# Mutations in a minibinder against an archaeal tyrosine phosphatase domain protein

The target is a tyrosine specific protein phosphatases domain-containing protein from Euryarchaeota.

Target sequence: MAKQWDGLLFRRVSLPDYMIGRMYLHPMPGRFEKITQFVNELEQKNIRKIICLTGLEEISRISPDYHALIKKHHDNFHIECFPIPDFGVPDDPEAFLRLARLSSDQVKTGEAVLIHCGMGIGRTGLFGVLLLMVSGLTRKDAEFAIQSAGAGVQTNSQKEFISWAESRMDDLKK

Starting binder sequence: DALDTYRGFFEKVLSSNFPPEAKISALEAMLADFEKEGDVENDPEAREFRRRVKEAIERYEKEIQ

In silico complex, binder last:
Amino acid sequence: MAKQWDGLLFRRVSLPDYMIGRMYLHPMPGRFEKITQFVNELEQKNIRKIICLTGLEEISRISPDYHALIKKHHDNFHIECFPIPDFGVPDDPEAFLRLARLSSDQVKTGEAVLIHCGMGIGRTGLFGVLLLMVSGLTRKDAEFAIQSAGAGVQTNSQKEFISWAESRMDDLKK
Amino acid sequence: DALDTYRGFFEKVLSSNFPPEAKISALEAMLADFEKEGDVENDPEAREFRRRVKEAIERYEKEIQ
Repeated sequence: MAKQWDGLLFRRVSLPDYMIGRMYLHPMPGRFEKITQFVNELEQKNIRKIICLTGLEEISRISPDYHALIKKHHDNFHIECFPIPDFGVPDDPEAFLRLARLSSDQVKTGEAVLIHCGMGIGRTGLFGVLLLMVSGLTRKDAEFAIQSAGAGVQTNSQKEFISWAESRMDDLKK
Repeated sequence: DALDTYRGFFEKVLSSNFPPEAKISALEAMLADFEKEGDVENDPEAREFRRRVKEAIERYEKEIQ
């Protein structure tokens, strides 16, 4: 059984054997921990990619220390920002899918990626499901893996987005 | 299912080694998100879940006292 503290903050997603990297779900860094604790753990786990699904206003309100962290240059990791409205869906669905494909390729080849939003549940779950679906999992298996890590979509519009993405991927398959 | 996702997060908070202050903060934030979906009053299971979360918050508040 994973450590209870790690189970709340750094929630590892169970991945199929052909994805040799790691995928973590997390609340907004610094929200429920000191930001220095977050950075230390990030470095110990060798997580070099953060997918940040929140906008700067939301970050400054919820975690001023993370807001300050984002503004600095970091040699050891990169923060990729793709803001989604709380309880919402991406404004640019195709760009969101492209990010999911890039992230999937990174995890498939051995990289560790951390995904967060405000709580690490809804928007984080949405991206996580899409990442796994573009990686080749069925919707059912992708949703199960994300739910097992304590995340998942929260609204009907987010569920409909997954349905759109599923149909889009079916149209694109060879 | 959204309610099952919130139940899962709730159980992770309860089983964590976080100090009571951090658990309260996480549960209050979770509950605020849960109530923003807007249909809690019309779903008996959602009302019961809210009650359980609030009871847990009260217990942790007493631990701080």

All structures and changes in binding described here are computed predictions, not measurements.

1. Mutating the binder's phenylalanine 9 to tyrosine, serine 25 to lysine and lysine 36 to glycine gives a design that ranks far worse than the start. Originally, Phe9 in the first helix lies against target Met119 and Ile121, while Ser25 and Lys36 in the second meet target Phe32 and Phe87, respectively. The variant cannot be placed reliably, and no one mutation can be blamed.

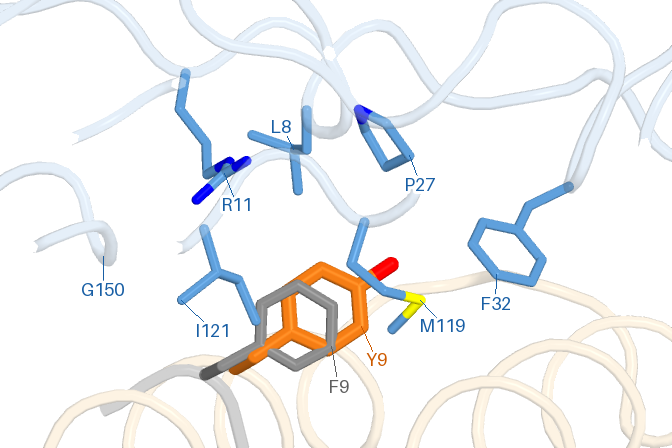
Phenylalanine 9 to tyrosine near target Met119 and Ile121, with the old side chain gray, the new one orange and target residues blue. These views use one predicted model apiece and draw its polar contacts as dashes; the description keeps to bonds found in a majority of the models.

2. With aspartate 33 to glutamate, the binder ranks better and becomes the running best. The longer side chain, still near the like charge of target Asp86, trades contact with target Phe87 for packing on Met119 and a hydrogen bond to Gln154. The extra reach probably accounts for the gain.

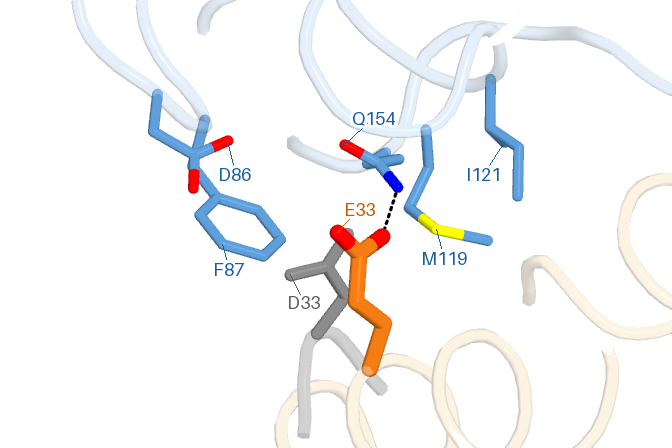
Aspartate 33 to glutamate among target Asp86, Phe87, Met119 and Gln154.

3. Threonine 5 to lysine, phenylalanine 9 to isoleucine and alanine 26 to leucine together are far inferior to the running best by the score. The original residues touch target Ala151 and Gly152, the patch around Ile121, and Phe32, respectively. Altering all of these sites leaves no dependable model of the complex.

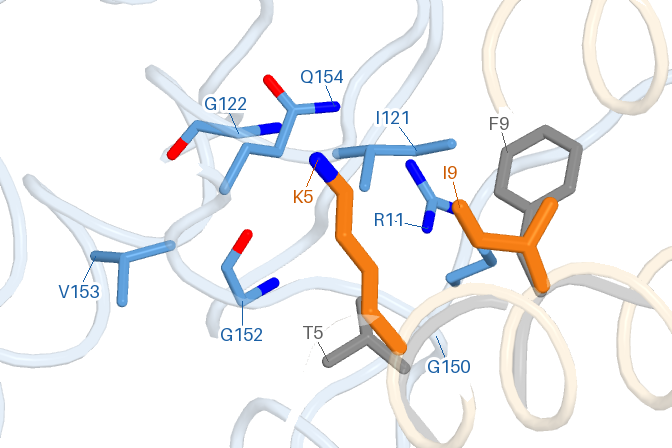
Phenylalanine 9 to isoleucine and threonine 5 to lysine, overlaid on the earlier pose near target Ile121 and Gly152.

4. Phenylalanine 9 to tyrosine alone ranks worse. The ring keeps its contacts with target Arg11, Met119, Ile121 and Gly150, but binder Thr5 loses target Gly152 and binder Phe18 loses target Gly7. The added hydroxyl may fit poorly in this largely nonpolar site.

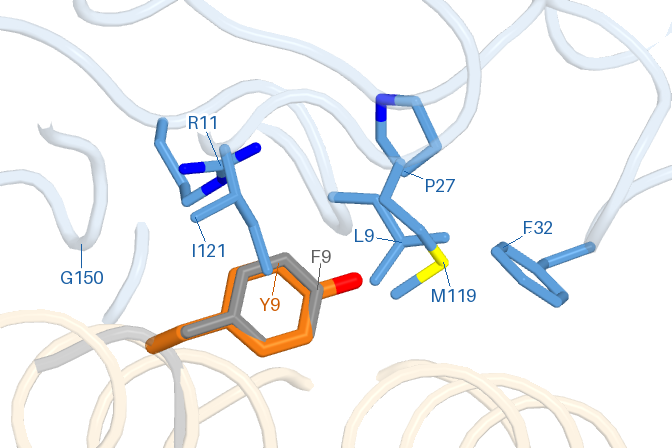
Phenylalanine 9 to tyrosine beside target Arg11, Met119, Ile121 and Gly150.

5. A much weaker binder is expected from asparagine 17 to leucine, serine 25 to proline and alanine 29 to tyrosine. In the running best, the loop residue Asn17 grazes target Asp6 and Gly7, Ser25 and Ala29 rest on target Phe32, and Ala29 also meets target Met119. No credible binding arrangement emerges; proline could disrupt the helix, or tyrosine could crowd the surface.

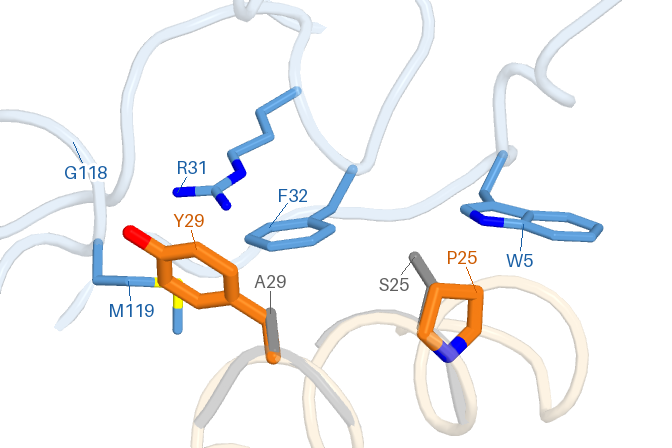
Alanine 29 to tyrosine and serine 25 to proline, overlaid on the earlier pose near target Phe32 and Met119.

6. Glutamate 21 to serine, alanine 26 to leucine and alanine 29 to leucine rank far worse as a group. Binder Glu21 has no lasting target contact, whereas both alanines lie against target Phe32. The variant's placement is uncertain, perhaps because leucines hold the helix away from that ring.

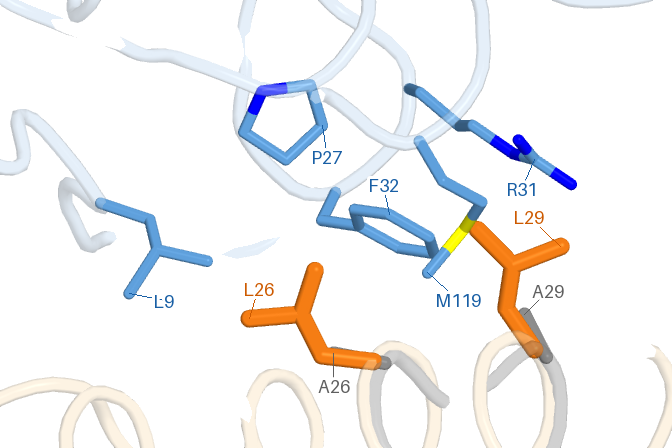
Alanines 29 and 26 to leucine, overlaid on the earlier pose near target Phe32 and Met119.

7. By the score, alanine 29 to isoleucine alone is far inferior. Alanine fits against target Phe32 and Met119, while isoleucine yields no trustworthy complex. Together with the tyrosine and leucine variants, this suggests little room for a bulky hydrophobic group.

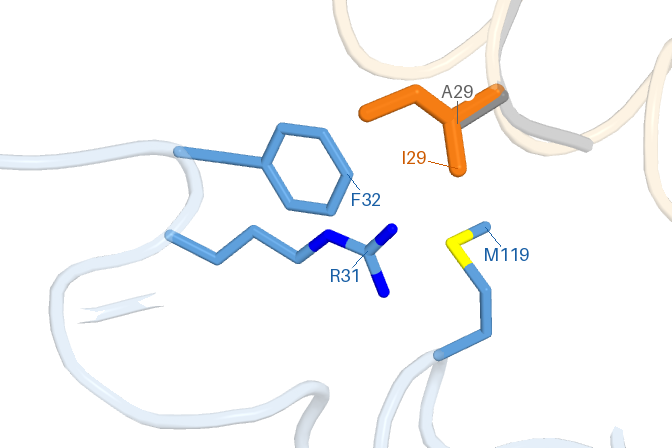
Alanine 29 to isoleucine near target Arg31, Phe32 and Met119.

8. Shortening the binder's glutamate 37 to aspartate ranks worse. Glutamate, in the second helix, contacts target Phe87 and hydrogen-bonds to Gln154; aspartate merely touches Gln154, and binder Thr5 loses target Gly152. A charge held closer to the backbone may suit this site poorly.

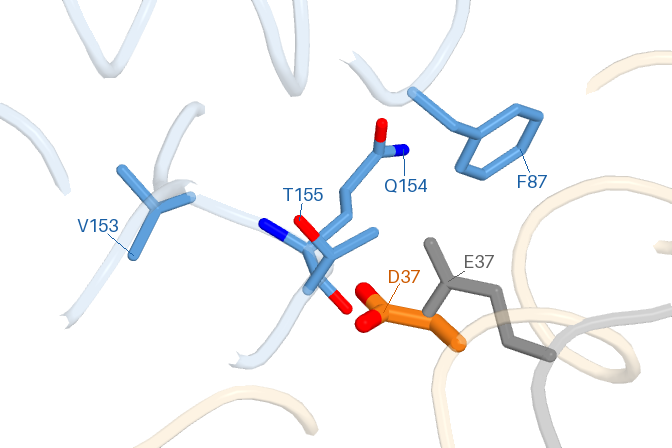
Glutamate 37 to aspartate beside target Phe87 and Gln154.

9. Alanine 26 to glycine is expected to make a far weaker binder, and its position on the target is unresolved. The mutation removes the methyl group resting on target Phe32 and makes the helix more flexible, either of which could matter.

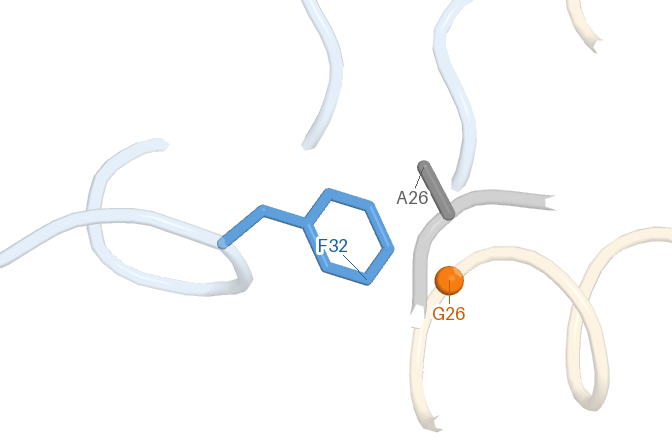
Alanine 26 to glycine beside target Phe32.

10. The combination of aspartate 4 to isoleucine, lysine 12 to glutamate and asparagine 17 to aspartate ranks far worse. Beforehand, binder Asp4 touches target Gln147, Lys12 lies along target Arg11 and Ala149, and Asn17 brushes target Asp6. Although glutamate might seem a natural partner for arginine, no reliable complex results, and the mutations' effects cannot be separated.

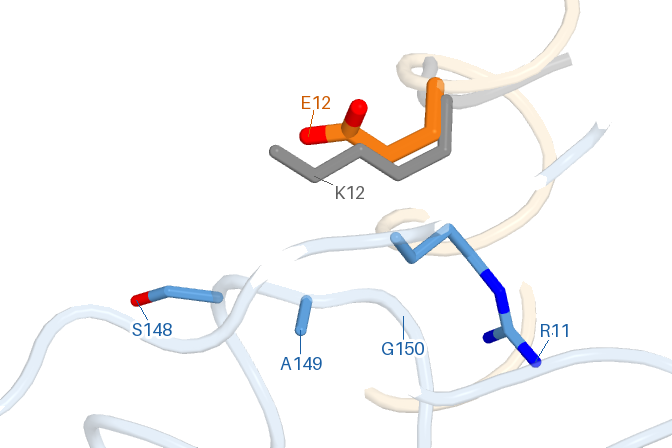
Lysine 12 to glutamate, overlaid on the earlier pose near target Arg11 and Ala149.

11. Threonine 5 to leucine, glycine 8 to tyrosine and alanine 22 to tyrosine are jointly far inferior by the score. Binder Thr5 sits on target Ala151 and Gly152, Gly8 skims target Gln147 and Gly150, and Ala22 just reaches target Phe32. Crowding by the larger replacements may explain why the variant finds no convincing placement.

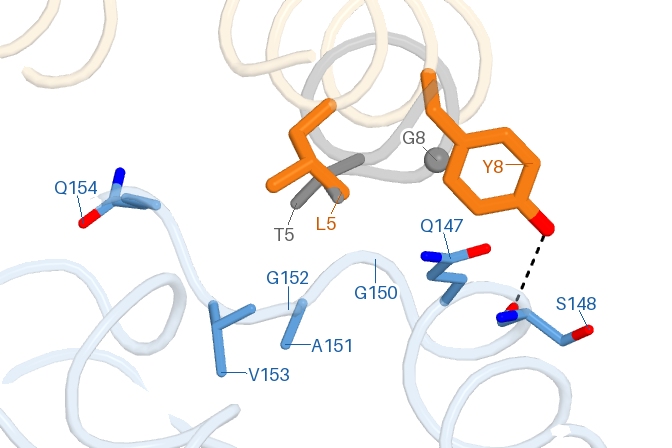
Threonine 5 to leucine and glycine 8 to tyrosine near target Gln147, Gly150 and Ala151.

12. Glutamate 21 to valine ranks far worse. Neither residue steadily touches the target, although binder Thr5 loses target Gly152 and binder Glu37 loses target Phe87. The contacts do little to explain so large a drop; valine may destabilize the second helix.

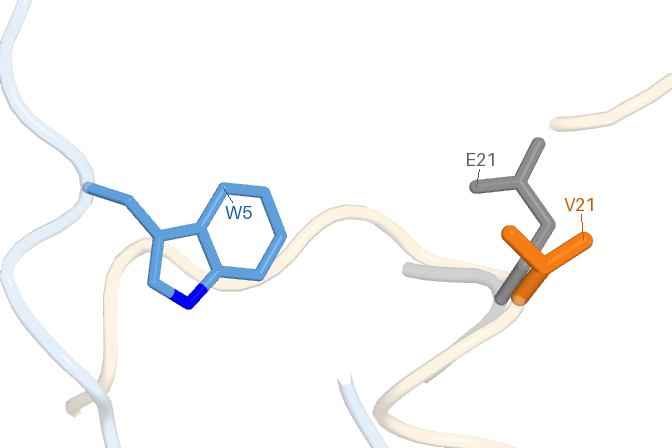
Glutamate 21 to valine, with target Trp5.

13. Glycine 8 to asparagine is expected to give a much stronger binder and becomes the running best. Where glycine hardly meets the target, asparagine hydrogen-bonds to the backbone of target Gln147 and packs against Ser148. The backbone of binder Asp1 also gains a hydrogen bond to Gln147. This polar anchoring apparently outweighs lost contacts with target Gly7, Ala149 and Gly152.

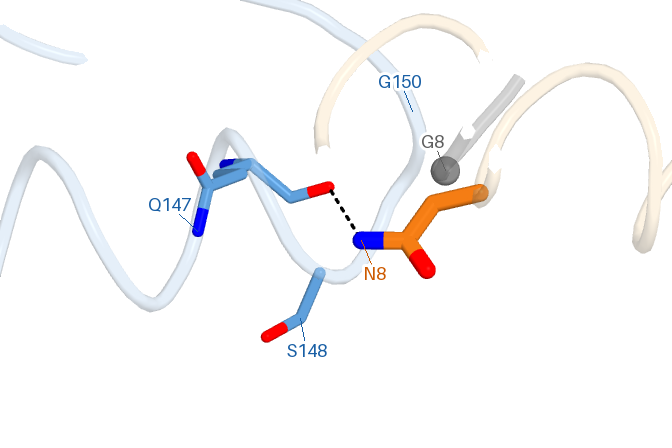
Glycine 8 to asparagine beside target Gln147, Ser148 and Gly150.

14. Threonine 5 to alanine, lysine 12 to tyrosine and proline 19 to serine are superior by the score, and all are carried forward. Binder Ala5 keeps target Ala151 and adds Gln147. Binder Tyr12 retains the contact with target Arg11, removes a positive charge beside it, and hydrogen-bonds to the backbone of target Leu9. Loop position 19 remains without a steady partner, while binder Ala22 and Glu33 settle onto target Phe32 and Phe87, respectively. Tyrosine is a plausible contributor, but its effect is not isolated.

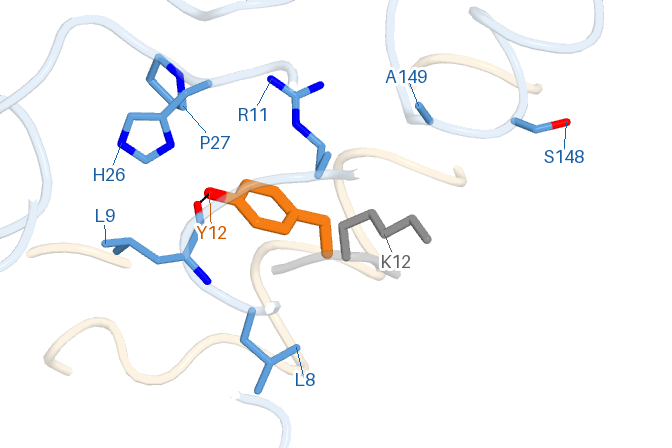
Lysine 12 to tyrosine near target Leu9 and Arg11.

15. Glutamate 37 to valine ranks about the same, leaving the running best unchanged. Glutamate by now only packs against target Gln154; valine does likewise and adds Phe87, while binder Ala5 loses target Gln147. A charge therefore seems dispensable here.

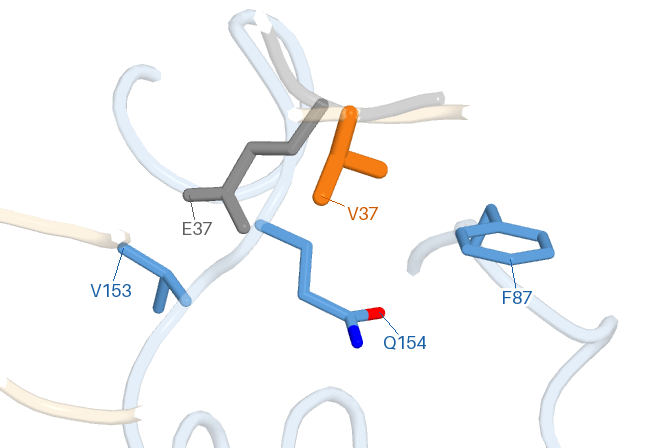
Glutamate 37 to valine beside target Phe87 and Gln154.

16. Aspartate 4 to proline, asparagine 17 to leucine and alanine 29 to aspartate rank better, giving a new running best. Binder Pro4 keeps the contact with target Gln147. Unlike the loosely engaged asparagine, Leu17 lies against target Gly7, Leu8 and Leu9, with a backbone-to-backbone hydrogen bond to Leu8. Binder Asp29 stays on target Met119 and adds a salt bridge to Arg31. Elsewhere, binder Ser15 gains target Asp6, and binder Asp1 loses its hydrogen bond. The nonpolar packing and the charge pairing may both help, but neither is tested alone.

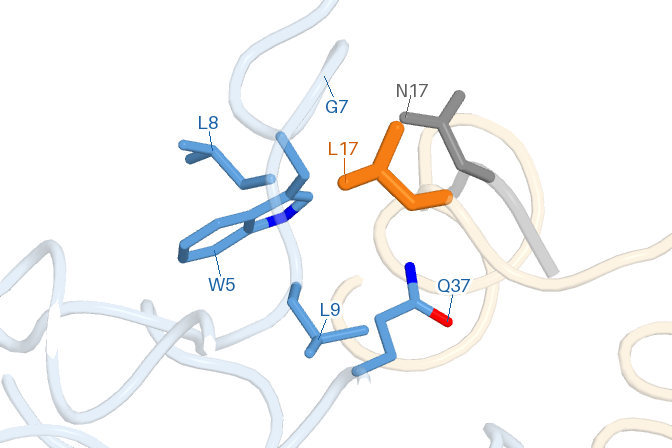
Asparagine 17 to leucine beside target Gly7, Leu8 and Leu9.

17. A weaker binder is expected from phenylalanine 9 to isoleucine. The smaller side chain keeps target Arg11, Ile121 and Gly150 but loses Met119, and binder Phe18 loses target His26. Since tyrosine also ranks worse, the site seems to prefer a plain aromatic ring.

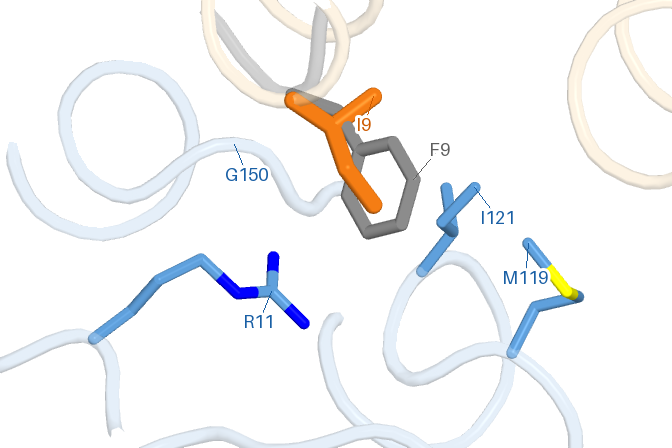
Phenylalanine 9 to isoleucine among target Arg11, Met119, Ile121 and Gly150.

18. Glutamate 11 to proline, serine 15 to histidine and serine 16 to valine are inferior by the score. Binder Pro11 gives up a faint contact with target Trp5. His15 keeps Trp5 but loses serine's contact with target Asp6 and its backbone hydrogen bond to Gly7. Val16 packs on target Leu9, where serine only grazes Leu8. The neighboring binder residues rearrange, gaining target His26, Phe32 and Gln37, while Leu17 leaves target Gly7 and Leu8 and Phe18 leaves target Leu9. These losses, or a proline within the first helix, may explain the decline.

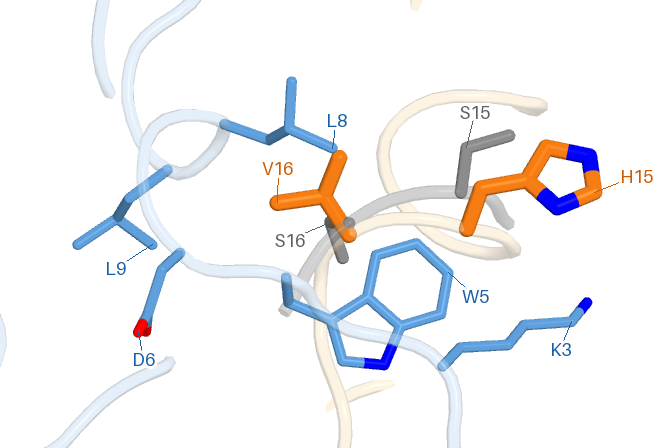
Serine 15 to histidine and serine 16 to valine near target Trp5, Asp6, Leu8 and Leu9.

The best design overall comes from trial 16, retains the mutations of trials 2, 13 and 14, and ranks far better than the start, with a confidently predicted interface.

Final binder sequence: DALPAYRNFFEYVLSSLFSPEAKISALEDMLAEFEKEGDVENDPEAREFRRRVKEAIERYEKEIQ

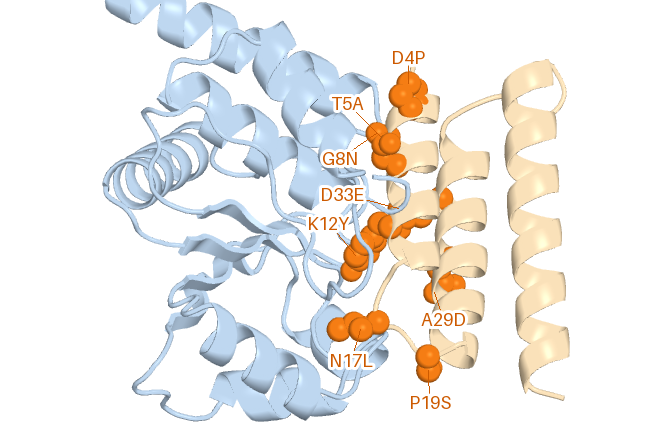
The final complex, with the target pale blue, the binder pale orange and side chains that differ from the start as orange spheres.

In the binder's first helix, the predictions favor phenylalanine at 9 against target Met119 and Ile121, and asparagine at 8 to bond with the backbone of target Gln147. The unmutated Tyr6 hydrogen-bonds to target Gln154. Binder Tyr12, Ser15, Leu17 and Phe18 engage the target's N-terminal loop through packing and backbone hydrogen bonds, although support for Tyr12 and Leu17 comes only from combined mutations.

In the second helix, the predictions favor alanine at 26 against target Phe32 and glutamate at 33 to reach target Gln154. Position 29 takes a compact residue, with aspartate pairing with target Arg31, and position 37 accepts glutamate or valine. They disfavor bulky hydrophobic residues at 29, glycine at 26, tyrosine or isoleucine at 9, aspartate at 37 and valine at 21. Both variants with a new proline in the body of a helix also rank worse, though each carries other mutations.